# Antibody Fv substitutions against a DUF732 domain-containing protein

The target is a DUF732 domain-containing protein from Mycobacteriaceae.

Target sequence: MAAAASATAEPFASGPGEQQYLAAVDQYLLRPRPTDDVVLKAGHQACQVRRSGGSSDDAKGIIWDTLEDGGSRRFSSAEVGSVVHVAVDNLCPEVGYP

Starting Fv, with each chain numbered sequentially: VH: EVQLVESGGGLVQPGGSLRLSCAASGFTLSDFKIHWVRQAPGKGLEWVAYIRLGRGFKSYADSVKGRFTISADTSKNTAYLQMNSLRAEDTAVYYCAREFSRDDVPVRNLDVGALAYWGQGTLVTVSS VL: DIQMTQSPSSLSASVGDRVTITCRASQSIFLSLAWYQQKPGKAPKLLIYSASNLQSGVPSRFSGSRSGTDFTLTISSLQPEDFATYYCQQLFTLRSTFGQGTKVEIK

A model of the two together, with the target as the first chain:
Amino acid sequence: MAAAASATAEPFASGPGEQQYLAAVDQYLLRPRPTDDVVLKAGHQACQVRRSGGSSDDAKGIIWDTLEDGGSRRFSSAEVGSVVHVAVDNLCPEVGYP
Amino acid sequence: EVQLVESGGGLVQPGGSLRLSCAASGFTLSDFKIHWVRQAPGKGLEWVAYIRLGRGFKSYADSVKGRFTISADTSKNTAYLQMNSLRAEDTAVYYCAREFSRDDVPVRNLDVGALAYWGQGTLVTVSS
Amino acid sequence: DIQMTQSPSSLSASVGDRVTITCRASQSIFLSLAWYQQKPGKAPKLLIYSASNLQSGVPSRFSGSRSGTDFTLTISSLQPEDFATYYCQQLFTLRSTFGQGTKVEIK
């Protein structure tokens, strides 16, 4: 019986908005996709761009790099745009849609 | 092999301007994120700026925003840091550095944000 | 901007000692943390990426770990070539930041 304590990493999503964001992203990113920490990083970067006055296109360009840097695959413009959209909805709704 | 070589440092008066170059070899500049990091004499590392060509994005530290401009010339495989309105506190060794690419790591789908390759640095001295 | 609070600022140690250096992020950065070694007059050298992954060519005596916003660099048995200054860096936000550094000196 292997009751050895797992050295599992802590859950990455820490609040309801982050959990909702990850769930929403799974509707738009085809597999394979990056790990949750990369997807959360992308969402928060999109919000950082938008909160700083950047456009959705600016956010899209930046998170495209973040999503692809993990090496899983290339992503389509539509997929990346959808990630920006759901990030705004779930992580930074205050920025709205320009 | 990947190499980065900075140049263009020197002595400049306060309020002056200087352009640093970061010549890249062993990779195509347009495919990667290039950062500038500086280190004042006897001090720690301070992140300055980055550029990702392909998608045209740039980011700057607050301490240099509005005064410094990062750019690149893909035909010369070279990144640049244009430094205007220089101040004494800008005195530092300036490094350029490249992030990993997905081809550089054995583990897939990881966050690979890290400065894997560094140049030797170029000294900028801002003094009367 | 995310503050990276690195401790200690300096330490003295002997060859063979176990050395532990910490960085605390002012908010969650998930795994977006790198560790660098810098020797006088040289450029920094990447040791650890993504909190715990060893860069190619770095000796296995170096390791990294994470607990929440606390990140640790450990040198299991200090060697003469390990006397240097060590920096952490967060690359989670678009404006990256370094810790202030930890100087490891010979006792």

Every structure and binding effect described here is a computational prediction, not a measurement.

## Step 1

How does VL F92H rate as a modification to binding?

Prediction: Very harmful, most likely. In the template, the best design so far, this CDR-L3 phenylalanine rests against target K41 and H44, and its backbone hydrogen-bonds to target Q45. Histidine leaves no reliable pose, suggesting that a smaller, polar ring suits this helix poorly.

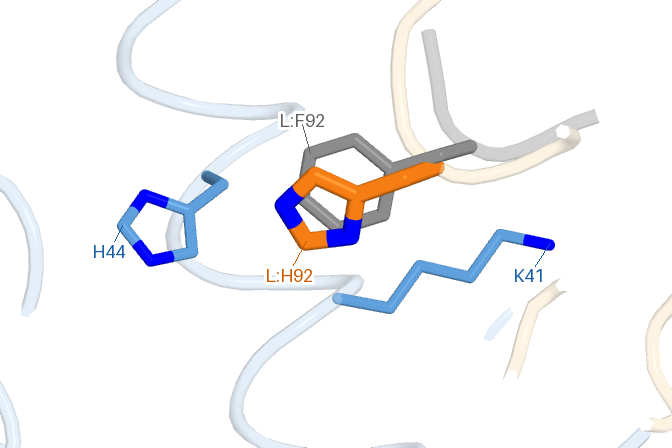
VL F92H beside target K41 and H44, with the old side chain gray, the new one orange and target residues blue. Here and below, any dashes link polar atoms that lie close in one sampled model; the discussion ignores those that don't recur across predictions.

## Step 2

Does VH R52Q + VL F92L make the Fv a weaker binder?

Prediction: Yes, much weaker. Glutamine cannot form the salt bridge that CDR-H2 R52 makes with target D65, and leucine lacks the flat ring that covers target K41 and H44. Either loss could explain why the variant cannot be placed with confidence.

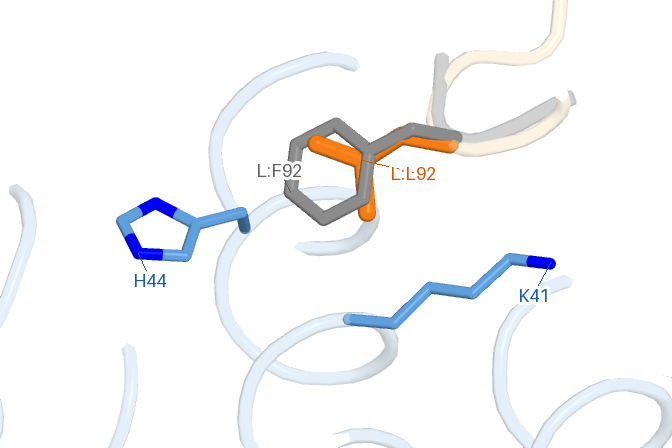
VL F92L near target K41 and H44, overlaid on the template's pose.

## Step 3

Should I expect VH N109H to boost binding?

Prediction: No, expect a steep decline. This CDR-H3 asparagine nestles against target P34 and S72 and forms hydrogen bonds with target T35, G70 and S72. Histidine yields no dependable pose, perhaps because its ring is too bulky between these loops.

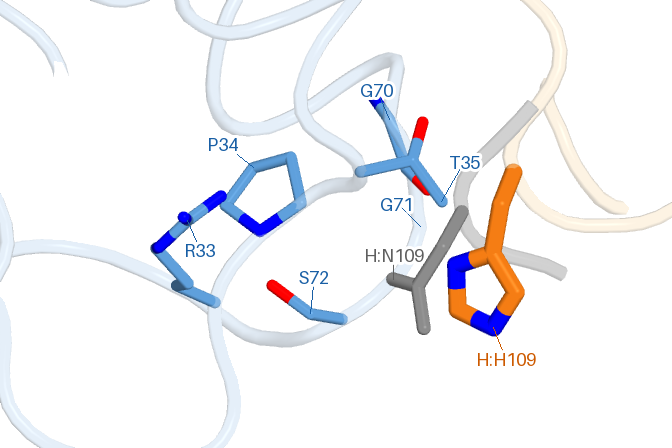
VH N109H among target P34, T35, G70 and S72.

## Step 4

True or false: VH F57N + VL F92I would outperform the template.

Prediction: False, it would fall far behind. The pair replaces the CDR-H2 ring touching target I62 and the ring on target K41 and H44, leaving the pose uncertain. Neither is tested alone, though all three variants lacking VL F92 fare badly.

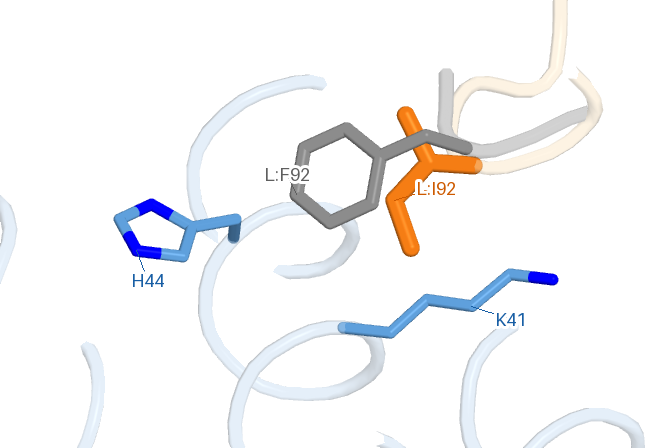
VL F92I near target K41 and H44, overlaid on the template's pose.

## Step 5

Is VL T93L a gain or a loss for binding?

Prediction: Seemingly a gain. In CDR-L3, threonine only grazes target Q48, whereas leucine reaches target H44, probably burying more of the helix surface. An unfavorable approach of VH R102 to target R74 also disappears. This variant becomes the template.

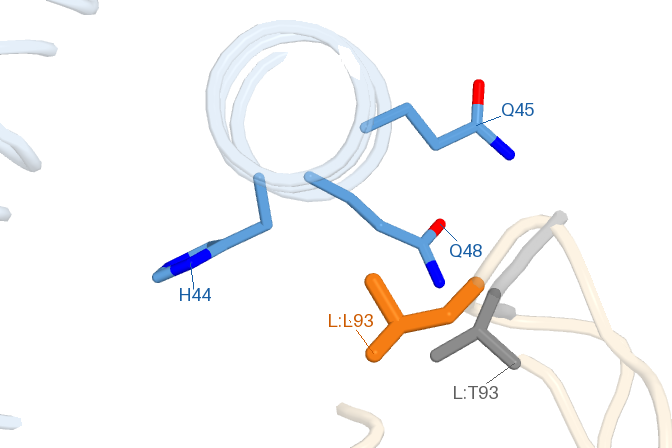
VL T93L beside target H44, Q45 and Q48.

## Step 6

Would VH G54R + VL L31N be worth keeping?

Prediction: Yes, binding improves. Where CDR-H2 glycine had no lasting contact, arginine forms a salt bridge with target D65, despite lying near positive target R74. In CDR-L1, asparagine keeps leucine's contact with target F12 and hydrogen-bonds to target D37, which leucine merely touched. VH N109 loses its bond to target T35. Either substitution may drive the gain, and both enter the template.

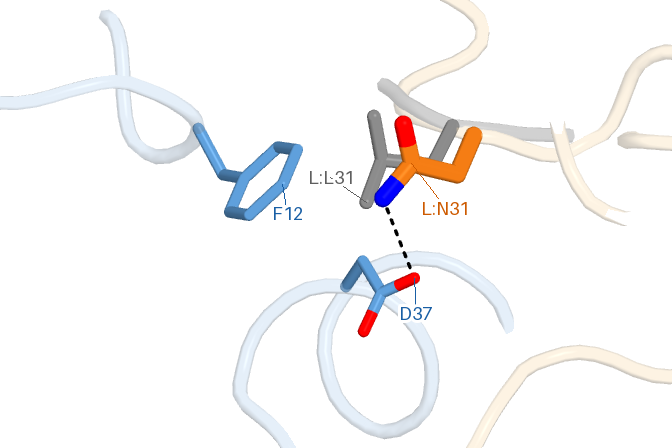
VL L31N beside target F12 and D37.

## Step 7

How does VL F30W rate as a modification to binding?

Prediction: Very harmful, most likely. This CDR-L1 phenylalanine contacts target F12, D37, L40 and H44. Tryptophan keeps the first three but loses H44, and VL L93 slips off target Q45. Although VH N109 regains its bond to target T35, the larger ring appears to fit poorly.

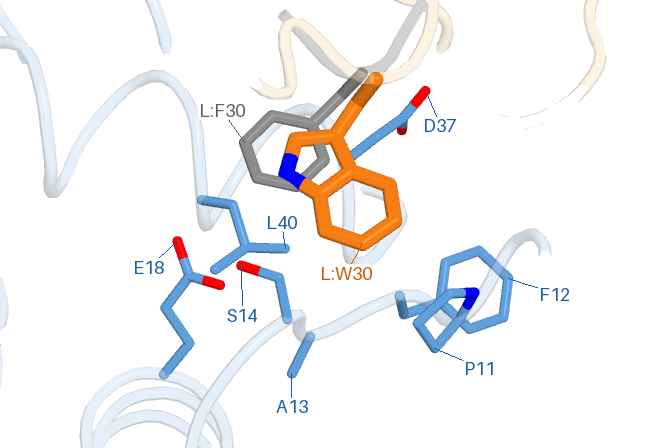
VL F30W among target F12, D37 and L40.

## Step 8

Does VL L93T make the Fv a weaker binder?

Prediction: Yes, much weaker. Leucine now lies against target H44, Q45 and Q48, while the restored threonine only brushes Q48. VL F30 also loses target D37. This reversal supports step 5: the longer nonpolar side chain seems to matter.

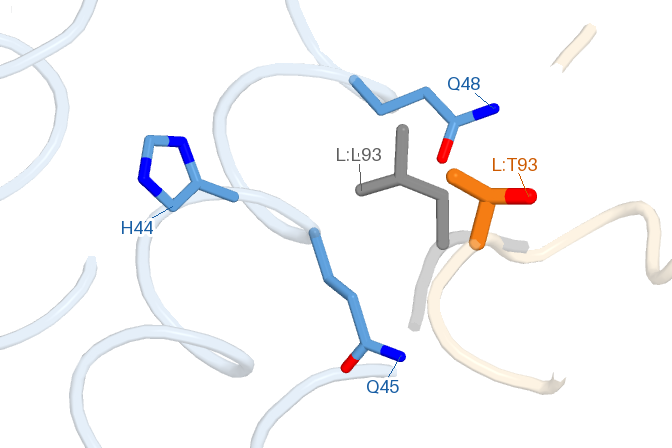
VL L93T beside target H44, Q45 and Q48.

## Step 9

Should I expect VH V105T + VH D111N to boost binding?

Prediction: No, expect little change. In CDR-H3, position 105 stays clear of the target. Position 111 trades a salt bridge with target K41 for hydrogen bonds to target D37 and K41, plus packing against target D37 and V38, while VH V112 loses target D69. These shifts may cancel, and the template stays.

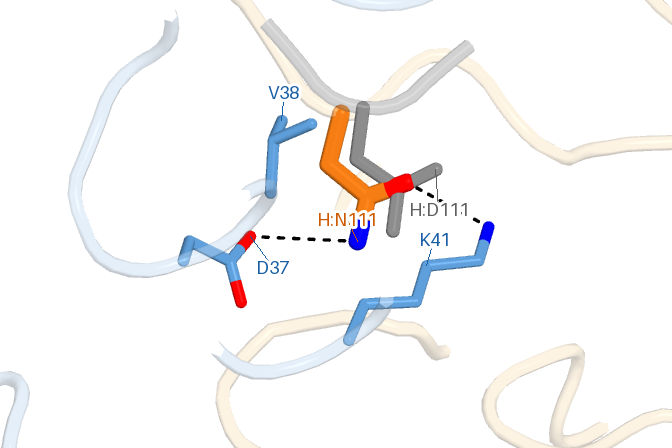
VH D111N beside target D37, V38 and K41.

## Step 10

True or false: VH R54M + VL L91I would outperform the template.

Prediction: False, it would do far worse. Uncharged methionine gives up the salt bridge to target D65, and VH contacts with target G61, G70 and G71 drop away. Isoleucine in CDR-L3 preserves the backbone hydrogen bond to target K41. The missing arginine is the likelier cause, though it is not isolated.

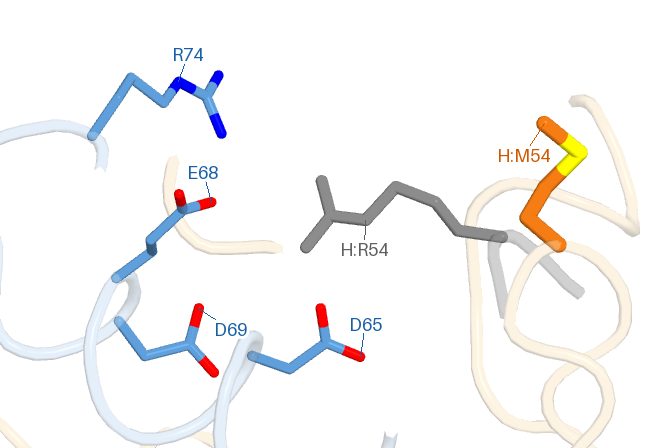
VH R54M near target D65, E68, D69 and R74.

## Step 11

Is VH N109G + VH L110I a gain or a loss for binding?

Prediction: Seemingly a gain. Glycine gives up asparagine's contacts with target G71 and S72 but bonds through its backbone to target T35 and G70. Position 110 loses its own backbone bond to target G70 and only skims the surface, while VH R108 and V112 settle against target G71 and G70. Glycine's small size and flexibility may let the loops meet closely, though isoleucine could contribute. Both join the template.

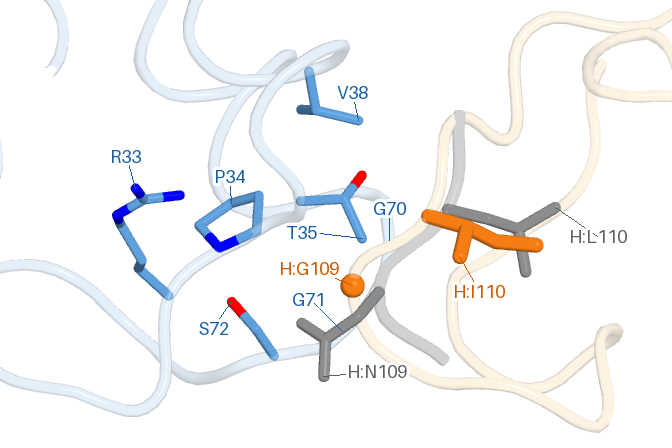
VH N109G + VH L110I among target T35, V38, G70, G71 and S72.

## Step 12

Would VH A116L + VL S96Y be worth keeping?

Prediction: No, binding declines. Neither original residue, in CDR-H3 and CDR-L3 respectively, holds the target, and of the replacements only tyrosine grazes it, at Q45. VL F30 and N31 lose packing on target D37, and VL L94 on target Q45. VH gains salt bridges to target E68 and D69, but the added bulk may unsettle the VL loops.

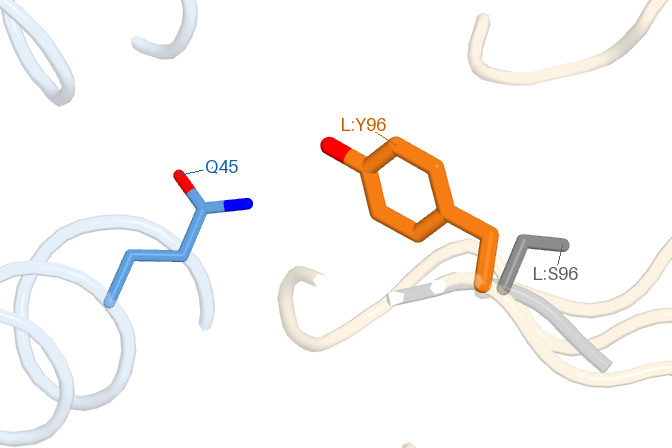
VL S96Y near target Q45.

## Step 13

How does VH G113D rate as a modification to binding?

Prediction: Neutral, most likely. This CDR-H3 glycine hardly reaches target K41. Aspartate forms a salt bridge with it, and VH R54 gains one with target E68. However, the new negative charge lies near target D69, which may offset both. The template is unchanged.

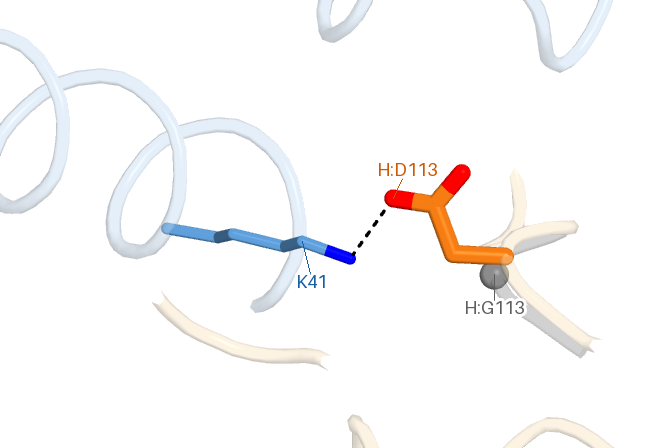
VH G113D beside target K41.

## Step 14

Does VH R54Y + VL L93S make the Fv a weaker binder?

Prediction: Yes, much weaker. Tyrosine exchanges the salt bridge with target D65 for packing and a hydrogen bond with target R74. Serine gives up leucine's hold on target H44, Q45 and Q48. The pose shifts, and VH R55 switches from target D65 to E68. Step 8 suggests that shortening VL L93 could be enough to explain the drop.

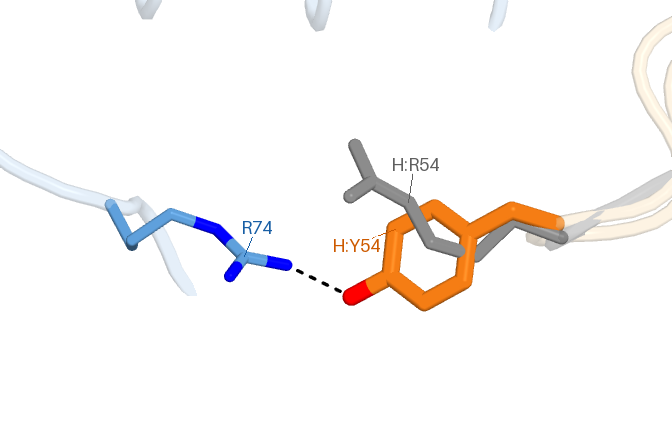
VH R54Y beside target R74, with the template overlaid on the variant's pose.

## Step 15

Should I expect VL L94F to boost binding?

Prediction: No, expect about the same. Both CDR-L3 side chains contact target Q45, Q48 and I62. Phenylalanine adds target V49, but the backbone hydrogen bond to target Q48 is lost, plausibly an even trade. The template retains leucine.

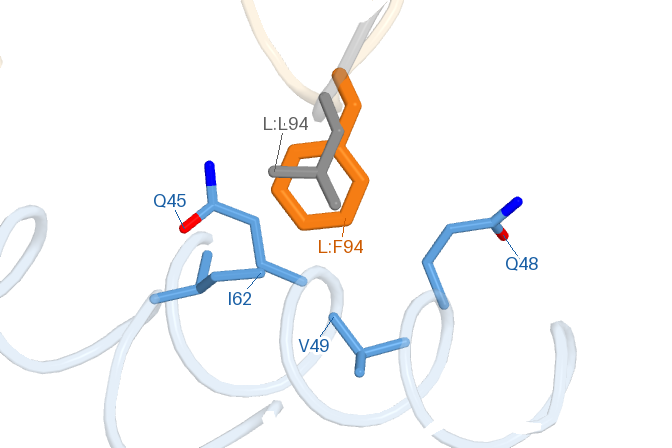
VL L94F among target Q45, Q48, V49 and I62.

## Step 16

True or false: VH A116L + VL L91D would outperform the template.

Prediction: False, the two would roughly tie. VH position 116 again makes no stable contact. VL position 91 keeps its hydrogen bond to target K41, which uses only the backbone, and VL framework R66 gains a salt bridge with target E10. The tie hints that VL S96Y was the costlier substitution in step 12. Neither substitution is kept.

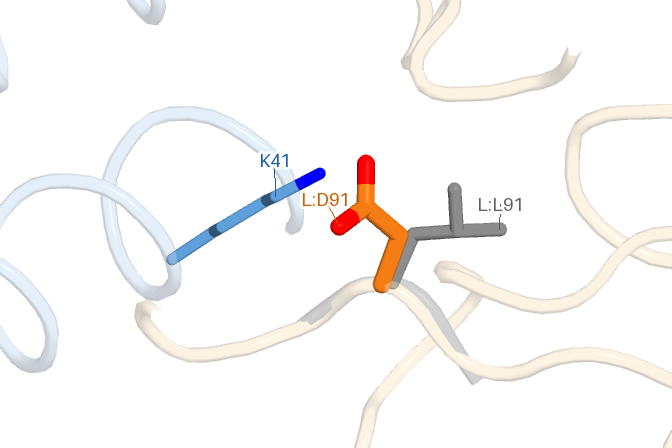
VL L91D beside target K41.

## Step 17

Is VH S101K + VL N31G a gain or a loss for binding?

Prediction: Seemingly a wash. Lysine in CDR-H3, like serine, scarcely meets target D69. Glycine sheds asparagine's packing on target F12 and D37 and its hydrogen bond to D37, while VL F30 picks up target E18. Those asparagine contacts may be dispensable or compensated. The template stays.

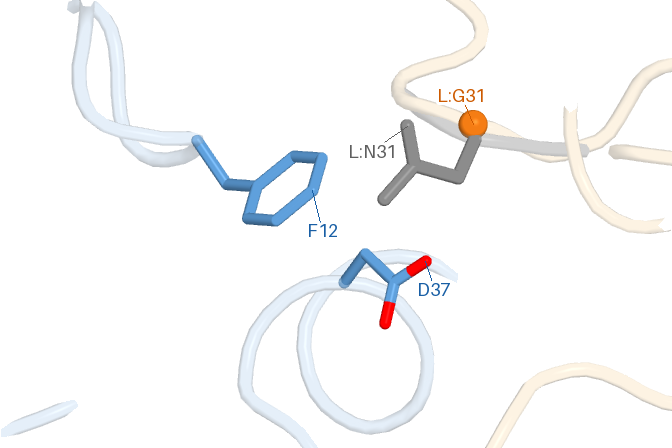
VL N31G near target F12 and D37.

## The final design

The best design comes from step 11 and is predicted to bind far better than the starting Fv. It carries VH G54R + VH N109G + VH L110I + VL L31N + VL T93L.

Final sequence: VH: EVQLVESGGGLVQPGGSLRLSCAASGFTLSDFKIHWVRQAPGKGLEWVAYIRLRRGFKSYADSVKGRFTISADTSKNTAYLQMNSLRAEDTAVYYCAREFSRDDVPVRGIDVGALAYWGQGTLVTVSS VL: DIQMTQSPSSLSASVGDRVTITCRASQSIFNSLAWYQQKPGKAPKLLIYSASNLQSGVPSRFSGSRSGTDFTLTISSLQPEDFATYYCQQLFLLRSTFGQGTKVEIK

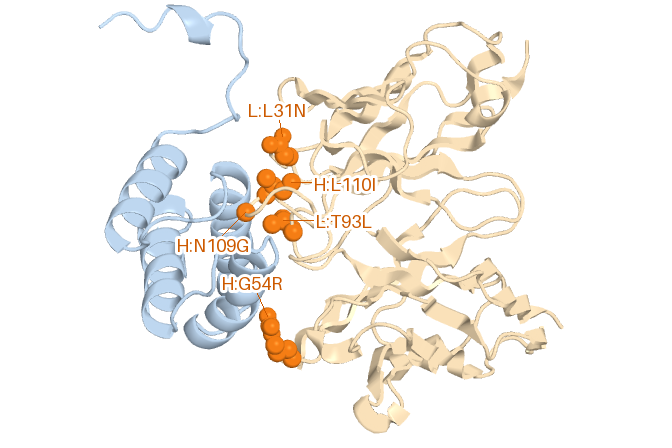
The final complex, with the target pale blue, the Fv pale orange and side chains that differ from the start as orange spheres.

## What this target wants

The predictions favor close nonpolar packing along the target helix bearing L40, K41, H44, Q45 and Q48. That means phenylalanine at VL 30 and 92 and leucine at VL 93, with leucine or phenylalanine at VL 94. Single substitutions argue against tryptophan at VL 30, histidine at VL 92 and threonine at VL 93.

Around target D65, they favor positive charge from VH R52, R54 and R55, with VH F57 covering target I62. Every variant that replaces R52, R54 or F57 is predicted to bind much more weakly, though each also carries a second substitution.

At target T35 and G70, they favor backbone hydrogen bonds from glycine at VH 109, adopted together with isoleucine at VH 110, and disfavor histidine at 109.

VL 31 and 91 and VH 111 appear more tolerant. Extra contacts alone are no guarantee: another salt bridge to target K41, placed near acidic target D69, brings no predicted gain.